The target is the SGNH domain-containing protein from Leptospira alstonii.

Target sequence: MIGPLPEWEGGLPNVLIKRIVFDKKTDIPERMIPQKFDKIVELDEEFRRLSRELDIVYISPIGYLCNSEGCITRIGDKADSLVAFDHGHLTQIGTEFFIRQIFPELGAYISKPIK

Starting minibinder: NELSAEELEALADLLRSIKKIMRNEPSLFELFVRQHGIDIEEVDAEAVFEFIEEIADLLESGDKEEAIKILESQPDSSPDFTFVKQIVLNALRQ

Predicted starting complex, target first:
Amino acid sequence: MIGPLPEWEGGLPNVLIKRIVFDKKTDIPERMIPQKFDKIVELDEEFRRLSRELDIVYISPIGYLCNSEGCITRIGDKADSLVAFDHGHLTQIGTEFFIRQIFPELGAYISKPIK
Amino acid sequence: NELSAEELEALADLLRSIKKIMRNEPSLFELFVRQHGIDIEEVDAEAVFEFIEEIADLLESGDKEEAIKILESQPDSSPDFTFVKQIVLNALRQ
Repeated sequence: MIGPLPEWEGGLPNVLIKRIVFDKKTDIPERMIPQKFDKIVELDEEFRRLSRELDIVYISPIGYLCNSEGCITRIGDKADSLVAFDHGHLTQIGTEFFIRQIFPELGAYISKPIK
Repeated sequence: NELSAEELEALADLLRSIKKIMRNEPSLFELFVRQHGIDIEEVDAEAVFEFIEEIADLLESGDKEEAIKILESQPDSSPDFTFVKQIVLNALRQ
């Protein structure tokens, strides 16, 4: 079972645009706390409890992507490498980073062009 | 109150990053277009990407008002430009 991803209200690009326009902050923090993140944490805890009850493996995306400083937004230094695009989908870069957290050997293989 | 040159440059860089993601990941581009109620078959993706670059260039050169004017001048009957308009105007006016 794979749990909930971090959710960015309006999509991560929109969150960052609003940060520039309304907060006048031009940097892209490596981590940010999503709006309504406590709801995602509650859902993750419910799925974890259910997975134990069903005796199945649970993978918590927020457990790998988030910490006390927030959820990762980018892999590179700027907007080149955003990890999310819309409300609930990772970019290819974000997906490769997530896979590398779970399966380091597999993540390294996936990041190479495989035709 | 007004966006500085640095803030306009950051916004332009972010728009170019959005374009790059959509160009490299057609499934995300299609999903995004469909989330805006637009049929992907009616969208010329390269025209969208060129339009995003034009807006980014205007913002980076400090021509914010010209960028807004061009965005607002787009007819609603042009699905290629409608959702670019929504992305940028939503942020600039909120």

All structures and outcomes here were predicted by computation and judged at the interface, not measured.

## Design 1

With Leu14Ile, Ser17Ile and Leu31Ser, predicted engagement with the target intensified, and this became the running best. On the binder's first helix, Ile14 kept leucine's contacts with target Leu16 and Ile17 and added Pro13 and Ile28. Binder Ile17 reached target Leu82 as well as Ala79. On the second helix, Ser31 traded packing on target His89 for a hydrogen bond to Asp86. Fuller coverage of a hydrophobic surface plausibly helped, though no change was tested alone.

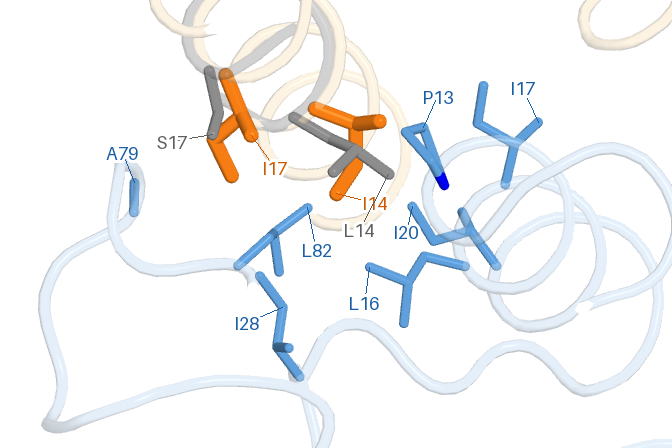
Leu14Ile and Ser17Ile near target Pro13, Ile28 and Leu82, with old side chains gray, new ones orange and target residues blue. In every panel, a dashed line is a polar contact in that particular model; the description keeps to bonds found in a majority of the models.

## Design 2

Upon Glu6Lys and Glu7Leu, the modelled complex formed far less readily. Glu6 had hydrogen-bonded to target Thr26, which Lys6 only grazed. Leu7 still lay against target Ile20, Lys24 and Thr26, but could not replace glutamate's salt bridge to Lys24. Removing two acids and adding a positive charge near that lysine was probably costly.

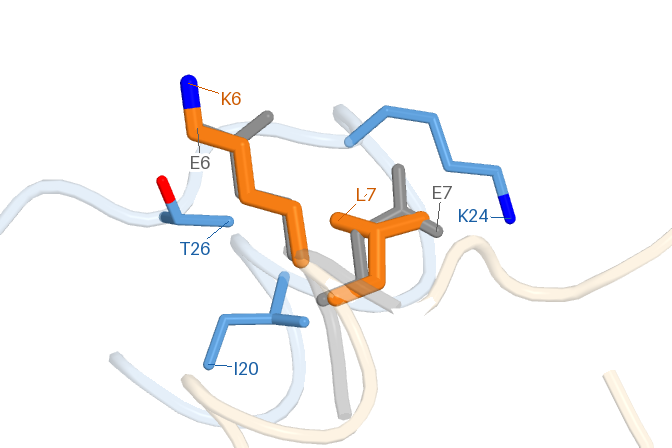
Glu6Lys and Glu7Leu beside target Ile20, Lys24 and Thr26.

## Design 3

The predicted consequence of Glu25Thr and Ser31Lys was a loss in binding. From a binder loop, Glu25 had rested on target Thr91 and Gln92 and hydrogen-bonded to the Gln92 backbone. The shorter threonine hardly reached Gln92. Lys31 found no lasting partner, even with the acidic target Asp86 nearby, and both Ser31's and Gln35's hydrogen bonds to that residue disappeared.

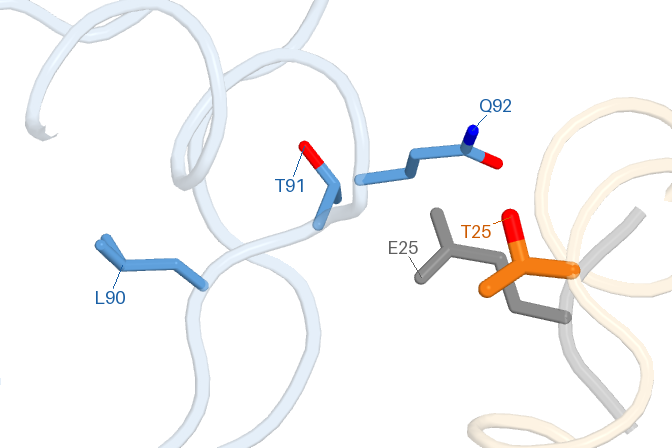
Glu25Thr beside target Thr91 and Gln92.

## Design 4

Glu7Ile with Ser31Tyr seemed to hurt predicted binding. Ile7 touched target Ile20 and Lys24 but gave up the salt bridge and the Thr26 contact. Tyr31 leaned on target His89, while the hydrogen bonds from binder positions 31 and 35 to Asp86 were lost. Extra packing on target Ile20 apparently could not make up for those polar links.

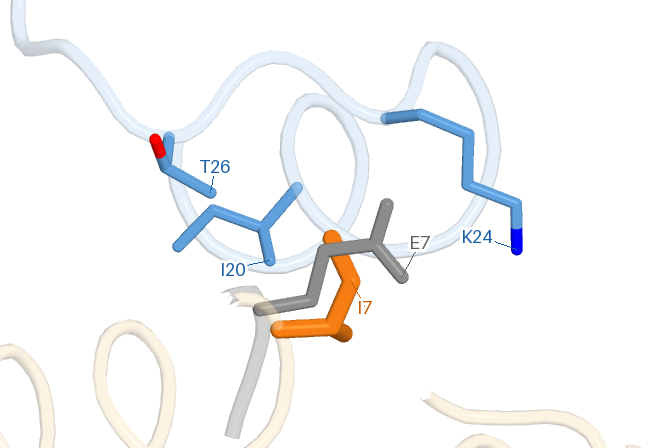
Glu7Ile beside target Ile20, Lys24 and Thr26.

## Design 5

The binder bearing Glu7Gln, Glu25Tyr and Gln94Leu was predicted to underperform the running best by a wide margin. Gln7 hydrogen-bonded to the backbone of target Ile20 but left Lys24 and Thr26, suggesting that glutamate's charge mattered as well as its shape. Tyr25 stayed against target Gln92 without the backbone hydrogen bond or the Thr91 contact. At the binder's C-terminus, Leu94 touched target Val21 and Phe22 just as glutamine had.

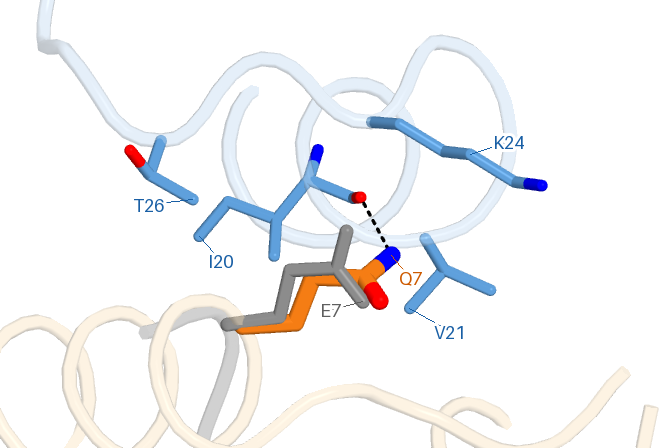
Glu7Gln among target Ile20, Val21, Lys24 and Thr26.

## Design 6

With Leu3Met, Met22Phe and Leu28Tyr, predicted engagement faded. Leu3 had sat on target Val21, whereas Met3 only brushed Ile20. Phe22 kept methionine's contact with target Phe85. Tyr28 retained target Phe85, His89 and Thr91 and added a hydrogen bond to the Leu90 backbone, but binder Ser31 and Gln35 lost theirs to Asp86. The bulkier rings may have nudged the second helix out of position.

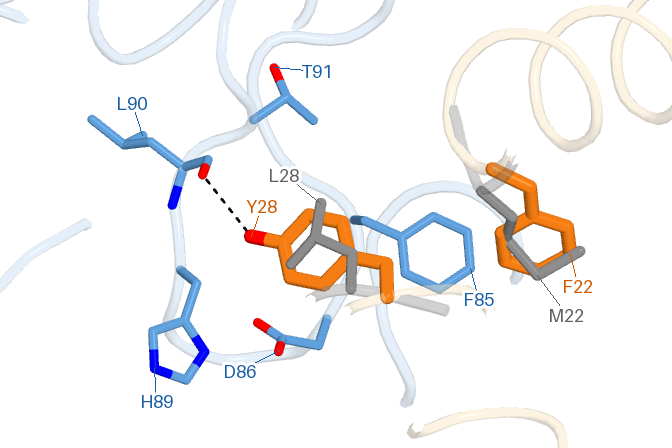
Leu28Tyr and Met22Phe near target Phe85, His89 and Leu90.

## Design 7

Upon Ile18Met and Ile87Met, the modelled complex formed more readily, making this the running best. Met18 touched target Pro13 and Phe85, as isoleucine had. On the binder's fifth helix, Ile87 had only skimmed target Ile17, while the longer, flexible Met87 settled against Pro13 and Asn14. That added reach offered a likely explanation, although a better fit at position 18 could also have contributed.

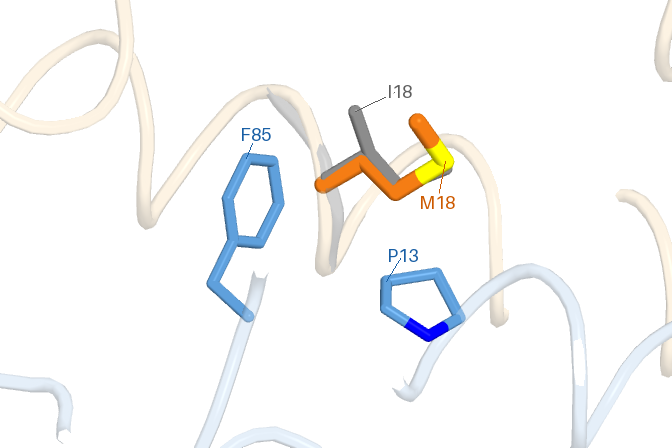
Ile18Met beside target Pro13 and Phe85.

## Design 8

Asp13Arg and Gln35Arg made no clear difference to predicted complex formation, so neither was kept. Binder Asp13 had had no stable partner, and Arg13 reached the backbone of target Thr26 with a hydrogen bond. Arg35 lost glutamine's hydrogen bond to target Asp86 and only glanced off Asp86 and His87, despite its complementary charge. The gain and loss may have cancelled.

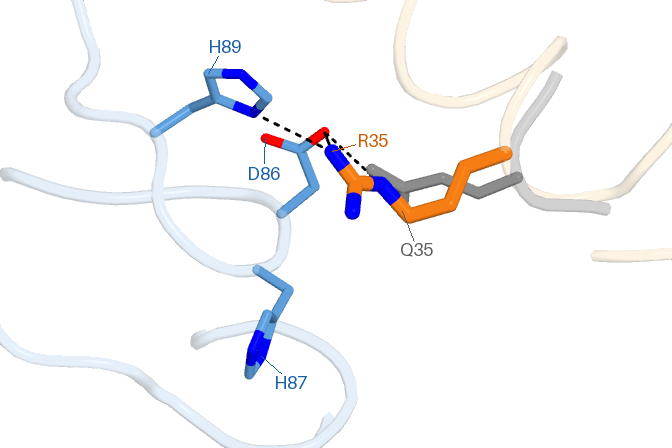
Gln35Arg near target Asp86, His87 and His89.

## Design 9

Leu11His with Leu28Phe seemed to hurt predicted binding badly. The variant could not be placed reliably on the target, so its contacts were unknown. Leu11 had rested on target Ile17, and Leu28 on Phe85, His89 and Thr91. A polar ring might have suited the first site poorly, and a bulky one might have crowded the second.

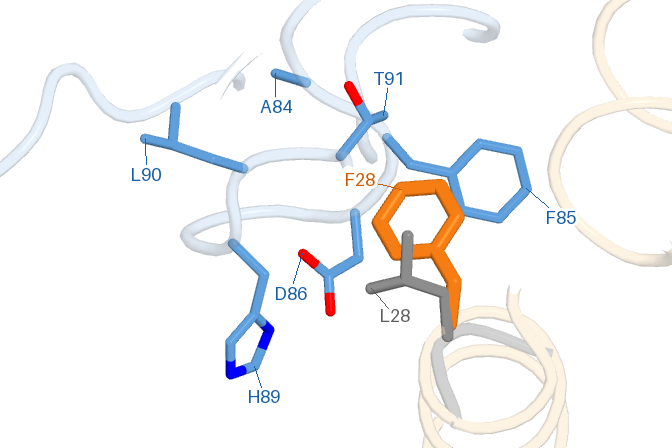
Leu28Phe, overlaid on the earlier design's pose, near target Phe85, His89 and Thr91.

## Design 10

The binder bearing Leu11Lys and Ile21Leu fell far below the running best in the predictions, again without a trustworthy pose. Lysine put a charge where Leu11 had met the hydrophobic target Ile17. Binder Ile21 had lain against target Leu82, Phe85 and Thr91, where leucine's different branching might have fitted less well. Together with design 9, this suggested keeping position 11 nonpolar.

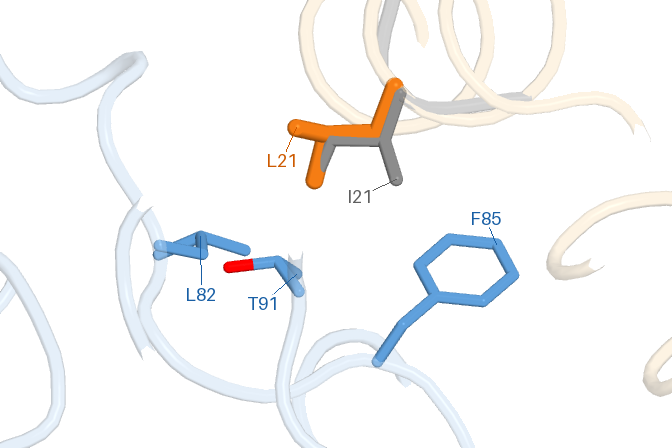
Ile21Leu, overlaid on the earlier design's pose, near target Leu82, Phe85 and Thr91.

## Design 11

With Glu6Tyr and Ile14Pro, predicted engagement faded sharply. Tyr6 preserved both the packing and the hydrogen bond to target Thr26. Pro14 touched target Ile17 and Ile20 but abandoned Pro13, Leu16 and Ile28, and binder Glu7 lost its salt bridge to Lys24. Proline was the likelier cause, since it lacks the backbone NH needed in the middle of a helix.

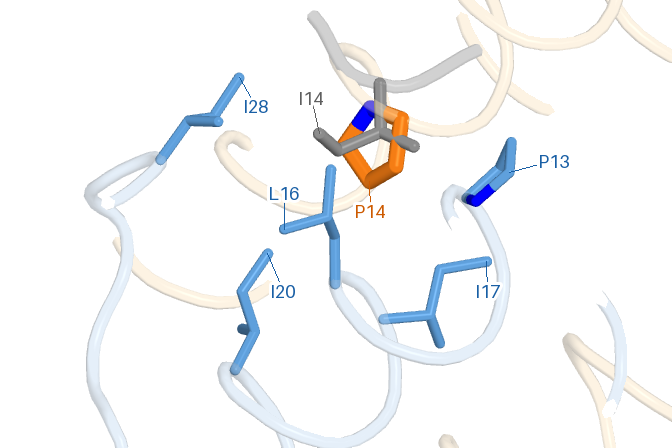
Ile14Pro among target Pro13, Leu16, Ile17, Ile20 and Ile28.

## Design 12

Upon Glu25Gln and Ala91Ser, the modelled complex formed less readily. Gln25 reproduced glutamate's contacts with target Thr91 and Gln92, including the backbone hydrogen bond. Binder Ser91, like alanine, sat just at the edge of target Ile17 and Val21. The contacts did not explain the decline.

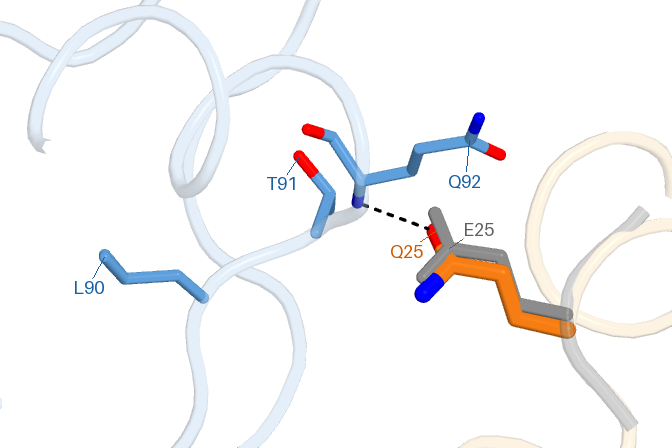
Glu25Gln beside target Thr91 and Gln92.

## Design 13

The predicted consequence of Met18Leu and Met22Arg was a large loss, with no dependable binding pose. Both methionines had lain on target Phe85, and Met18 also on Pro13. Placing a charge on this hydrophobic patch was a plausible problem, but leucine's shorter, branched shape could not be ruled out.

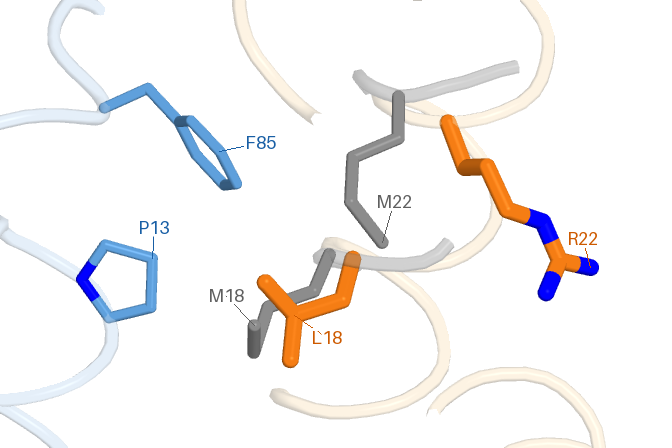
Met18Leu and Met22Arg near target Pro13 and Phe85.

## Design 14

Asn1Ser with Leu11Ile seemed to help predicted binding, and this became the running best. At the binder's N-terminus, Ser1 hydrogen-bonded to target Lys24, which asparagine had scarcely touched. Ile11 kept target Ile17 and added Ile20, consistent with a preference for an aliphatic side chain there. Binder Gln35 also gained a hydrogen bond to the target His87 backbone. Ser31 lost its bond to Asp86, so that link appeared dispensable.

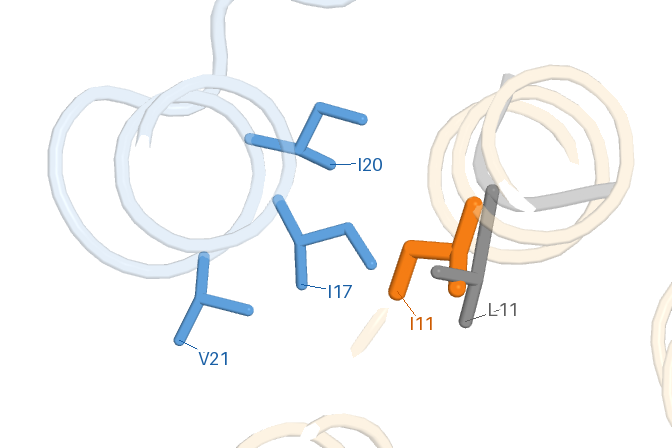
Leu11Ile beside target Ile17, Ile20 and Val21.

## Design 15

The binder bearing Glu2Asp, Ile14Met and Leu28Val was predicted to underperform the running best. Asp2 made a backbone hydrogen bond to target Lys24, which Glu2 had only brushed. Met14 matched isoleucine's partners, although binder Ile11 slipped off target Ile17. Val28 kept target Phe85 but lost His89 and Thr91, and binder Gln35 lost its bond to His87. Valine may have been too short to support the second helix.

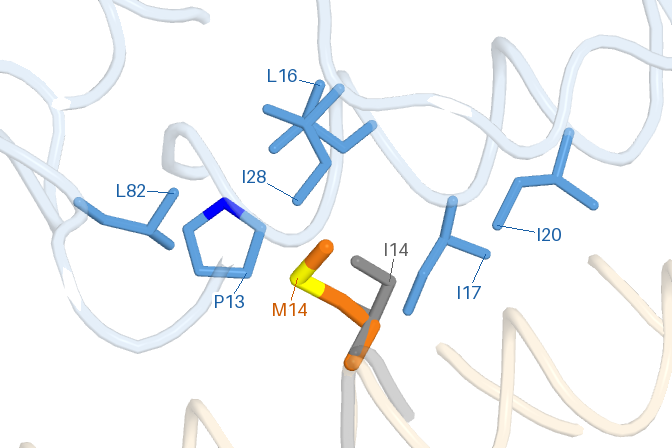
Ile14Met among target Pro13, Leu16, Ile17 and Ile28.

## Design 16

With Glu25Thr and Phe32Ser, predicted engagement faded. As in design 3, Thr25 lost target Thr91 and the hydrogen bond to Gln92. Phe32 had covered target Phe85 and Asp86, whereas the small serine made only marginal contact with Phe85. Binder Gln35 also lost its bond to target His87. Both substitutions probably left gaps at the interface.

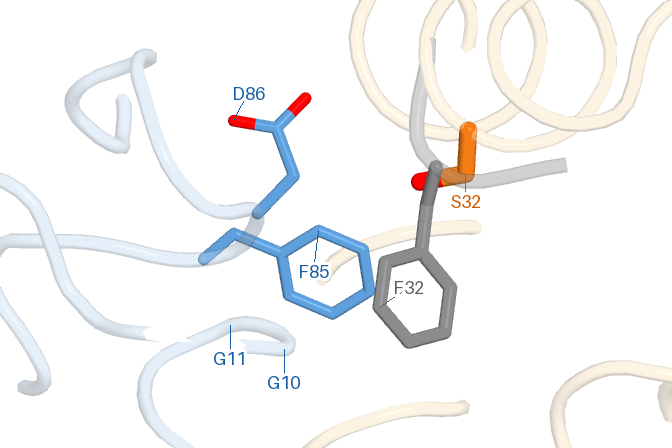
Phe32Ser near target Phe85 and Asp86.

## The final binder

Design 14 was the best overall, with a confidently modelled interface and far better predicted binding than the start. It carried Asn1Ser, Leu11Ile, Leu14Ile, Ser17Ile, Ile18Met, Leu31Ser and Ile87Met.

Final sequence: SELSAEELEAIADILRIMKKIMRNEPSLFESFVRQHGIDIEEVDAEAVFEFIEEIADLLESGDKEEAIKILESQPDSSPDFTFVKQMVLNALRQ

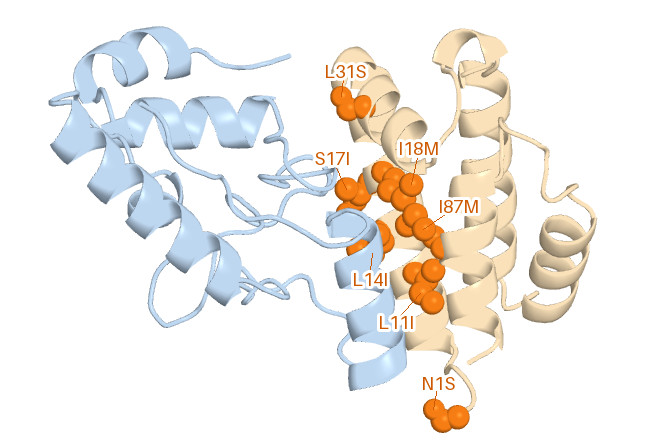
The final complex, with the target pale blue, the binder pale orange and side chains that differ from the start as orange spheres.

## What this target wants

Because the changes came in groups, preferences at single positions remain inferences. The predictions favored a hydrophobic face on the first helix: isoleucines at binder positions 11 and 14 against target Pro13, Leu16, Ile17, Ile20 and Ile28, and at 17 and 21 against Ala79, Leu82 and Phe85. Binder Met18, Met22, Leu28 and Phe32 surrounded target Phe85, while Met87 extended coverage to Asn14 and Ile17.

Around that core, they favored polar side chains with the right reach and charge: binder Ser1 and Glu7 for target Lys24, Glu6 for Thr26, Glu25 for the Gln92 backbone, and Gln35 for Asp86 and His87.

They argued against replacing Glu7 or Glu25, putting polar or charged residues at 11 or 22, introducing proline at 14, making Leu28 larger or smaller, and shrinking Phe32.